The target is the hydrogenase maturation factor HypA, from Pseudomonadota.

Target sequence: MHELAVCQQLLNQVERLAVDRDATAVDRIVVSVGPLSGVEPHLLTQAFSVARSGTLAQHAELEVQTGPIKTRCRSCGTESQASASRLLCQSCGGWQVDVLEGTELMLMTVELSGLPATPRHHETEHEAGHARGVQ

Starting minibinder sequence: NRSLLLKKILKPLLIGLIEKIIYAKENIKDQEEFKRVAEGYKLEANSIGDKFMAIAKGYKDKDLQKTIREDISDFNYTYYRLLQ

Structure prediction before any mutation:
């Protein structure tokens, strides 16, 4: 199942972040699902409830947000938001658009617990990974 | 009437191109080759849309123009999901 594979990749990223920070648990994960990503939010949530077992995220809550679609029109150059049901330029109504945003699943937030009292290093934790845009 | 006739033929043409993309997805293992083949079918669909829109504008048929936009938008949505 596509969503299960996406969850496993997501959990690998989340566990790496938790291990790098010496966290003992993951409390909350927020993801943004692009409407053109092919990932169904309800199926992702179901797959996550199975995939989290035996991981640092075993008790984590998953929040799934829907990201926007942004396009650039090849005819008039206008950048605008679109919807899945109306994948058109808002300015001229053209369908020949480049999709700038909306095809990816993005990891937005990871909330960790059980962090050590003394930091291991000075770097700030970053949430830069996403499941589809890596390829 | 001609508007109804054109509406009746556009959707099956686009569905046929979707079916070709699905077949390519199931039978082409190299992902870059699949994407190139699928893009070819998308360009075909866009060309069909351009031709139908030219006809609709020549007749000043706004209802047909709306239908063309909806059908091509549905095609492009399905296309992007199939490429995933």
């Amino acid at each position: 199942m596509h969503e299960l594979a996406v969850c496993q990749q997501l959990l690998n990223q989340v566990e790496r972040l938790a291990v790098d920070r010496d966290a003992t648990a993951v409390d909350r994960i927020v993801v943004s699902v692009g409407p053109l990503s092919g990932v169904e939010p309800h199926l992702l949530t179901q797959a996550f409830s199975v995939a989290r077992s035996g991981t640092l995220a075993q008790h984590a809550e998953l929040e799934v947000q829907t990201g926007p679609i942004k396009t650039r029109c090849r005819s008039c150059g206008t950048e605008s938001q679109a919807s899945a049901s109306r994948l058109l330029c808002q300015s001229c109504g053209g369908w020949q658009v480049d999709v700038l945003e909306g095809t990816e699943l993005m990891l937005m937030t990871v909330e960790l617990s059980g962090l050590p009292a003394t930091p291991r290093h000075h770097e700030t934790e970053h949430e830069a990974g996403h499941a589809r845009g890596v390829q | 009437n001609r508007s109804l006739l054109l509406k009746k033929i556009l959707k099956p043409l686009l569905i046929g191109l979707i079916e070709k993309i699905i077949y390519a997805k199931e039978n082409i293992k190299d992902q870059e080759e699949f994407k190139r083949v699928a893009e070819g079918y998308k360009l075909e669909a866009n060309s069909i849309g351009d031709k139908f829109m030219a006809i609709a504008k020549g007749y000043k048929d706004k209802d047909l123009q709306k239908t063309i936009r909806e059908d091509i938008s549905d095609f492009n949505y399905t296309y992007y999901r199939l490429l995933q």

Every structure and binding effect described here comes from computation rather than experiment.

Round 1 makes three swaps in the binder: Asp50Leu in helix 2, Tyr80Met in helix 3 and Gln84Thr at the tail. Asp50 hydrogen-bonds to target Gln96, Tyr80 rests against target Leu36, Leu87 and Val99, and Gln84 meets target Ser37 and Arg132. The predicted effect is strongly negative, so the starting design remains the parent sequence, on which further swaps are made. No reliable binding arrangement emerges. Losing both a hydrogen bond and an aromatic ring may be responsible.

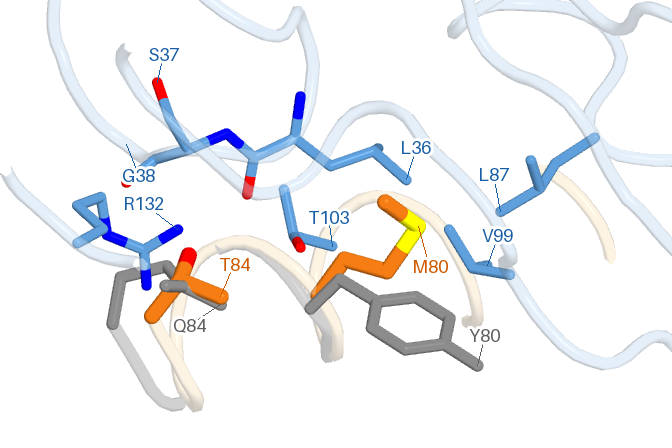
Gln84Thr and Tyr80Met are overlaid on the parent's pose, with old side chains gray, new ones orange and target residues, including Leu36, Ser37 and Val99, blue. Here and below, any dashes link polar atoms that lie close in one sampled model; the description keeps to bonds found in a majority of the models.

Round 2 tries Gln31Lys in helix 2, where the glutamine has no lasting contact with HypA. Predicted binding is essentially unchanged, and the swap is not kept. The lysine finds no partner either, probably because it lies too far from the target.

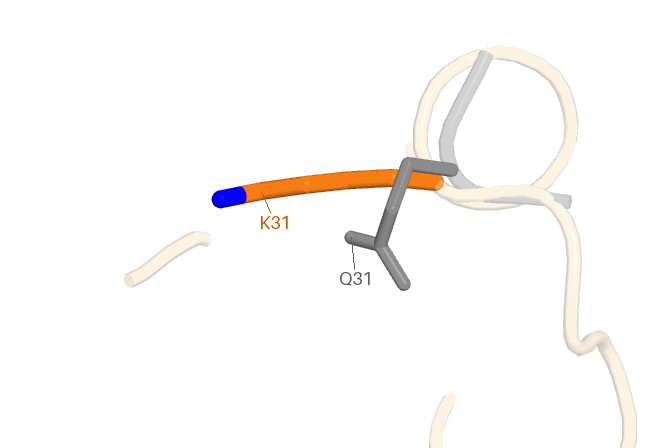
Gln31Lys is shown with no target residue near enough to draw.

Round 3 pairs Asp50Leu with Tyr80Trp, replacing the partner of target Gln96 and the ring against target Leu36, Leu87 and Val99. The pair is expected to hurt and is dropped. The variant cannot be placed with confidence. The larger ring may fit poorly, or the lost hydrogen bond may matter.

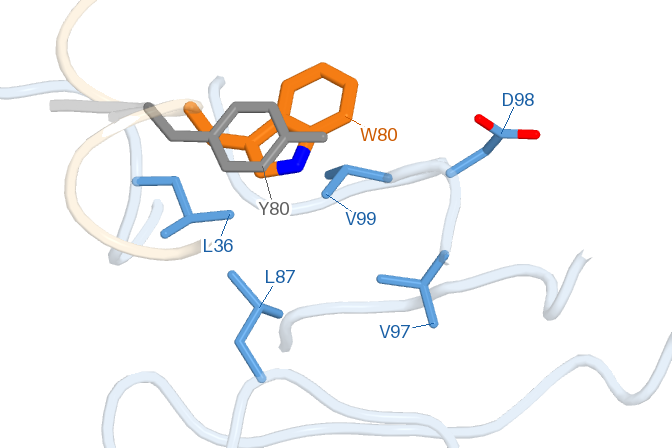
Tyr80Trp appears beside target Leu36, Leu87, Val97 and Val99.

Round 4 combines Asp50Ser with Ser73Ile. Asp50 bonds to target Gln96, while Ser73, in helix 3, hydrogen-bonds to the backbone of target Leu87 and touches Leu88. The predicted effect is negative, and the parent sequence stands. The new contacts are uncertain, but isoleucine has no hydroxyl for that backbone bond, and serine may be too short to reach Gln96.

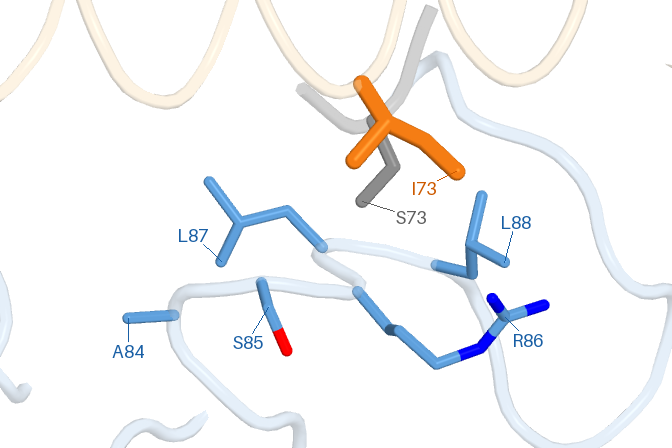
Ser73Ile is drawn with the target stretch from Ala84 to Leu88.

Round 5 tests Asn76Trp alone. This helix 3 asparagine hydrogen-bonds to the backbone of target Trp95. The swap is expected to hurt and is set aside. With no dependable model of the complex, the likely explanation is that a bulky ring cannot replace a compact amide so close to the target's main chain.

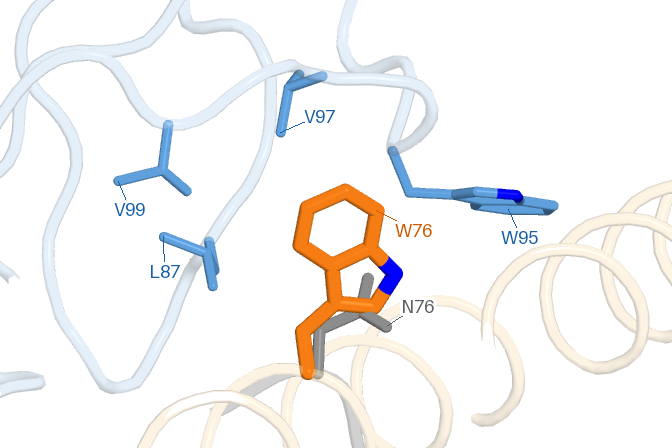
Asn76Trp is shown among target Leu87, Trp95, Val97 and Val99.

Round 6 introduces Asp50Trp, Ile72Tyr and Asn76Tyr. The old residues all meet one target loop: Asp50 bonds to its Gln96, Ile72 in helix 3 leans on its Trp95, and Asn76 bonds to that tryptophan's backbone. Together the swaps are expected to hurt badly, and none is kept. The binder has no clear placement, perhaps because three large aromatics crowd the loop.

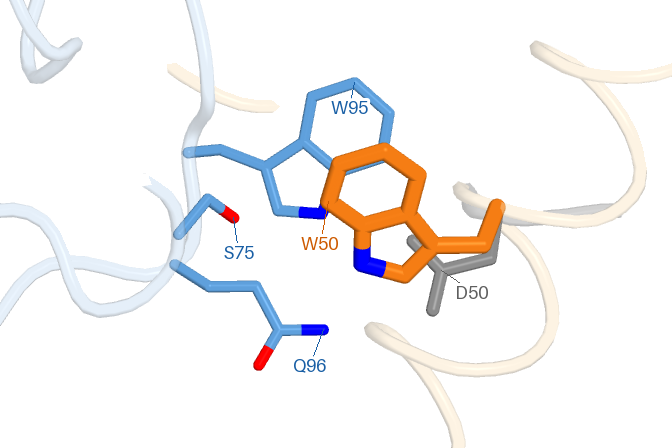
Asp50Trp is overlaid on the parent's pose near target Ser75, Trp95 and Gln96.

Round 7 alters helix 3 with Asp74Tyr, Asn76Asp and Tyr77Phe. Asp74 only grazes target Ser85, Asn76 bonds to the backbone of target Trp95, and Tyr77 lies against target Leu36 and Ala84. A large negative effect is predicted, leaving the parent sequence in place. The new contacts cannot be trusted. One possible cause is that aspartate, unlike asparagine, cannot donate a side-chain hydrogen bond to a backbone carbonyl.

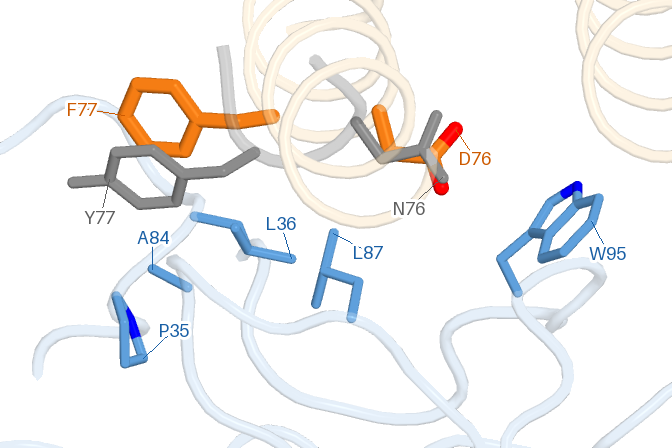
Tyr77Phe and Asn76Asp appear with target Leu36, Ala84, Leu87 and Trp95.

Round 8 reverses a charge in helix 3 with Lys66Glu. The lysine makes no stable contact with the target. The predicted effect is positive, and this variant becomes the parent sequence. Glu66 forms a salt bridge with target Arg86, so the gain probably comes from putting a negative charge near that arginine in place of a positive one.

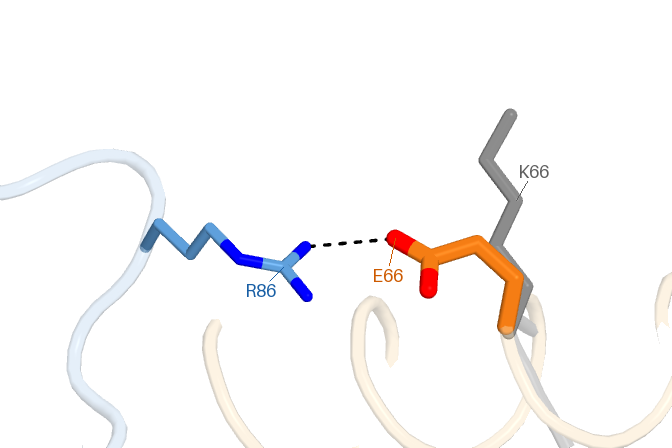
Lys66Glu is shown with target Arg86.

Round 9 brings in Ile72Met and Arg81Met, both in helix 3. Ile72 touches target Trp95, while Arg81 bonds to the backbone of target Pro35, contacts Leu36 and forms a salt bridge with Glu40. The pair is expected to help, and both swaps join the parent sequence. Met72 still meets Trp95, and Met81 lies against target Leu36 and Gly38 without the polar links. A flexible methionine may fit the tryptophan well enough to offset that loss, though neither swap is tested alone.

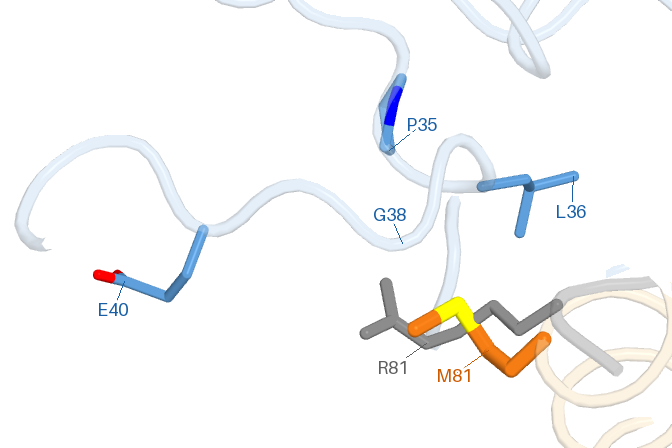
Arg81Met is drawn beside target Pro35, Leu36, Gly38 and Glu40.

Round 10 tries Tyr80Arg. In the current parent sequence, the tyrosine contacts target Leu36 and Val99 and hydrogen-bonds to the backbone of Val97. The predicted effect is strongly negative, so tyrosine stays. No convincing complex results, plausibly because a charged group is costly to bury among these hydrophobic side chains.

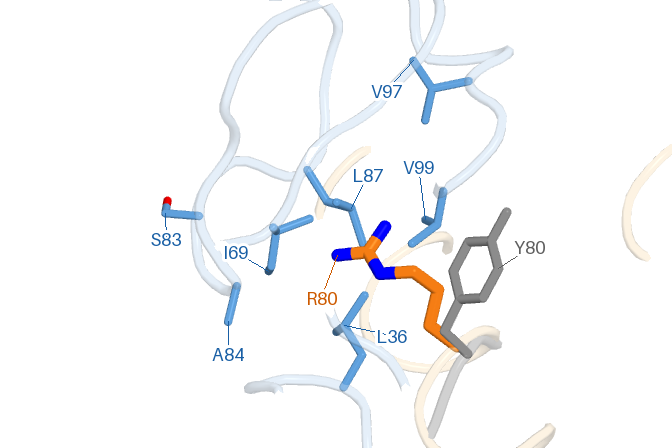
Tyr80Arg is overlaid on the parent's pose near target Leu36, Leu87, Val97 and Val99.

Round 11 makes the single swap Ser73Phe, at the serine that bonds to the backbone of target Leu87 and touches Leu88. It is expected to hurt severely and is discarded. The binding geometry is unresolved, but together with round 4, this suggests that the position needs a small hydrogen-bonding side chain.

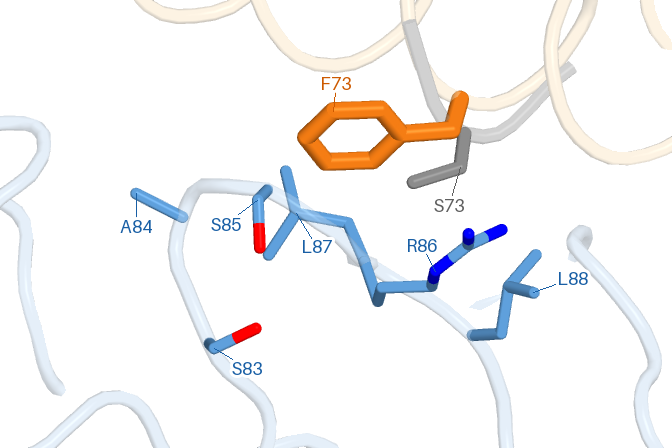
Ser73Phe appears alongside target residues Ser83 through Leu88.

Round 12 combines Asn46Trp, Asp50Trp and Asn76Trp. Asn46, in helix 2, sits against target Trp95 and Gln96, Asp50 bonds to Gln96, and Asn76 now bonds to the backbones of target Leu87 and Trp95. The predicted effect is large and negative, and all three are rejected. No trustworthy arrangement is found. As in round 6, large rings may both crowd the target loop and remove hydrogen bonds.

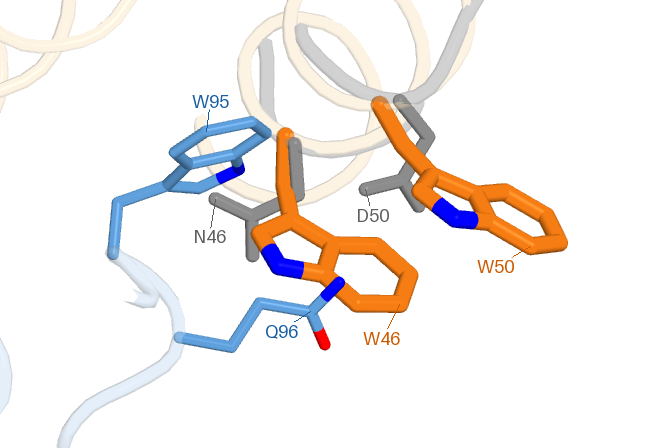
Asp50Trp and Asn46Trp are overlaid on the parent's pose beside target Trp95 and Gln96.

Round 13 tests Val37Ile, at a helix 2 valine with no persistent target contact. The predicted effect is neutral, and valine is retained. Isoleucine also stays out of the interface. Elsewhere, binder Tyr80 loses contact with target Leu36, and binder Met81 with target Gly38, apparently at little cost.

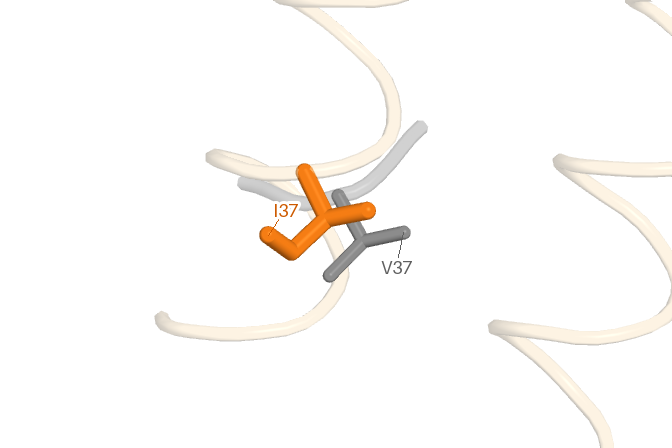
Val37Ile is shown without target residues, as none lies close enough.

Round 14 applies Glu66Gln, Met72Trp and Tyr77Met. Glu66 pairs with target Arg86, Met72 rests on target Trp95, and Tyr77 covers target Leu36 and Ala84. These swaps are expected to hurt greatly and are not carried forward. Gln66 only brushes Arg86, Trp72 still meets Trp95, and Met77 keeps Ala84 but loses Leu36. Binder Lys42 also comes near the similarly charged target Arg74. The missing salt bridge, reduced packing and repulsion could all contribute.

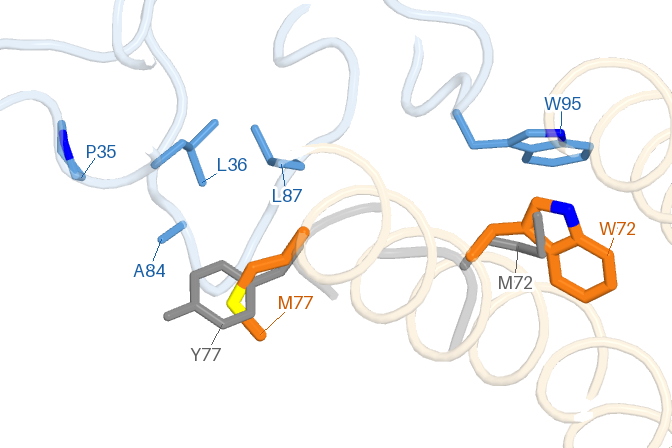
Tyr77Met and Met72Trp are drawn with target Leu36, Ala84, Leu87 and Trp95.

Round 15 tries Ile68Arg, at a helix 3 isoleucine that touches target Trp95. Little change in binding is predicted, and the parent sequence stays. Arg68 makes no lasting target contact, and binder Tyr80 loses touch with target Leu36. The isoleucine's contact therefore seems to contribute little.

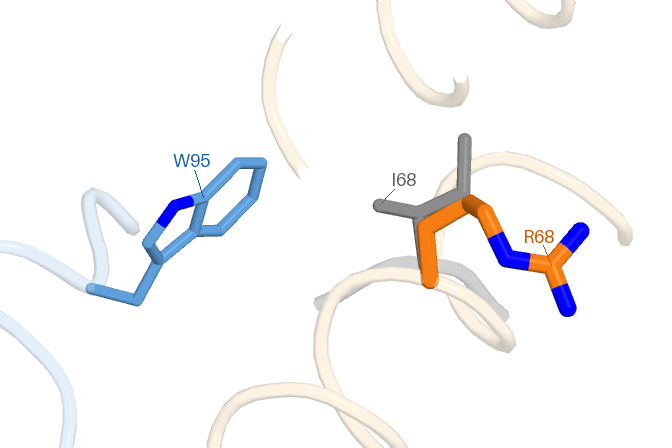
Ile68Arg is shown with target Trp95.

Round 16 combines Pro12Leu, Tyr80Phe and Met81Arg. Pro12, in helix 1, has no regular target partner. Tyr80 touches target Leu36 and Val99 and bonds to the Val97 backbone, while Met81 meets target Leu36 and Gly38. The predicted effect is positive, and all three enter the parent sequence.

Leu12 stays outside the interface, Phe80 nestles against target Leu36, Val97 and Val99, and Arg81 keeps methionine's contacts while regaining the bonds to target Pro35 and Glu40. Binder Lys42 also gains a hydrogen bond to the backbone of target Trp95, and binder Gln84 reaches target Thr103. The restored salt bridge, a more hydrophobic ring and a steadier helix without proline are all plausible causes that cannot be separated here.

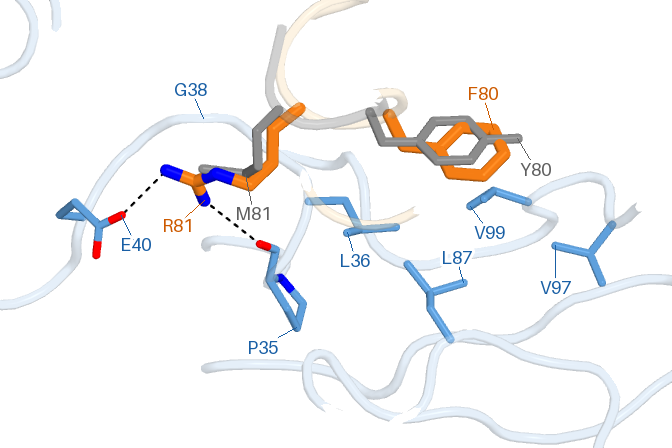
Tyr80Phe and Met81Arg appear with target Pro35, Leu36, Glu40, Val97 and Val99.

This variant is the best overall and is predicted to bind far better than the start. It carries Pro12Leu, Lys66Glu, Ile72Met and Tyr80Phe, with position 81 back to arginine.

Final sequence: NRSLLLKKILKLLLIGLIEKIIYAKENIKDQEEFKRVAEGYKLEANSIGDKFMAIAKGYKDKDLQETIREDMSDFNYTYFRLLQ

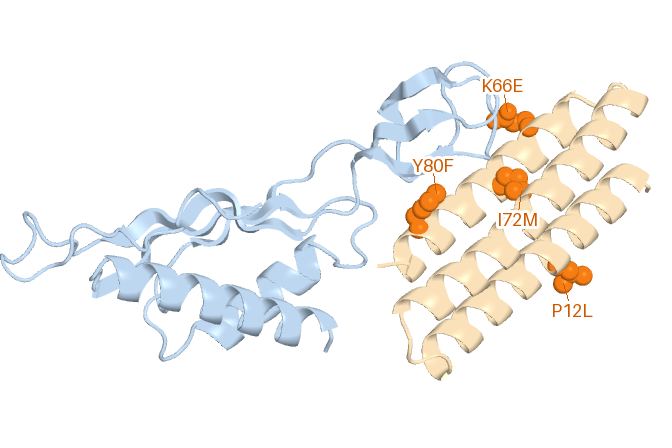
The whole final complex shows HypA in pale blue and the binder in pale orange, with side chains that differ from the start as orange spheres.

The predictions favor a binder whose helix 3 carries most of the interface, supported by Lys42, Asn46 and Met53 of helix 2 around target Trp95. Compact polar side chains, serine at binder position 73 and asparagine at 76, suit the backbone of the target's loops. Hydrophobic packing comes from methionine at 72 against target Trp95, tyrosine at 77 against target Leu36 and Ala84, and phenylalanine at 80 against the target's strand residues Val97 and Val99. Complementary charges are favored too: glutamate at 66 for target Arg86, the only gain traced to a single swap, and, less certainly, arginine at 81 for target Glu40.

The predictions disfavor bulky side chains at binder positions 73 and 76 and arginine at 80. They also argue against clustering large aromatics around target Trp95 and Gln96 or replacing binder Asp50, although that evidence comes only from combined swaps.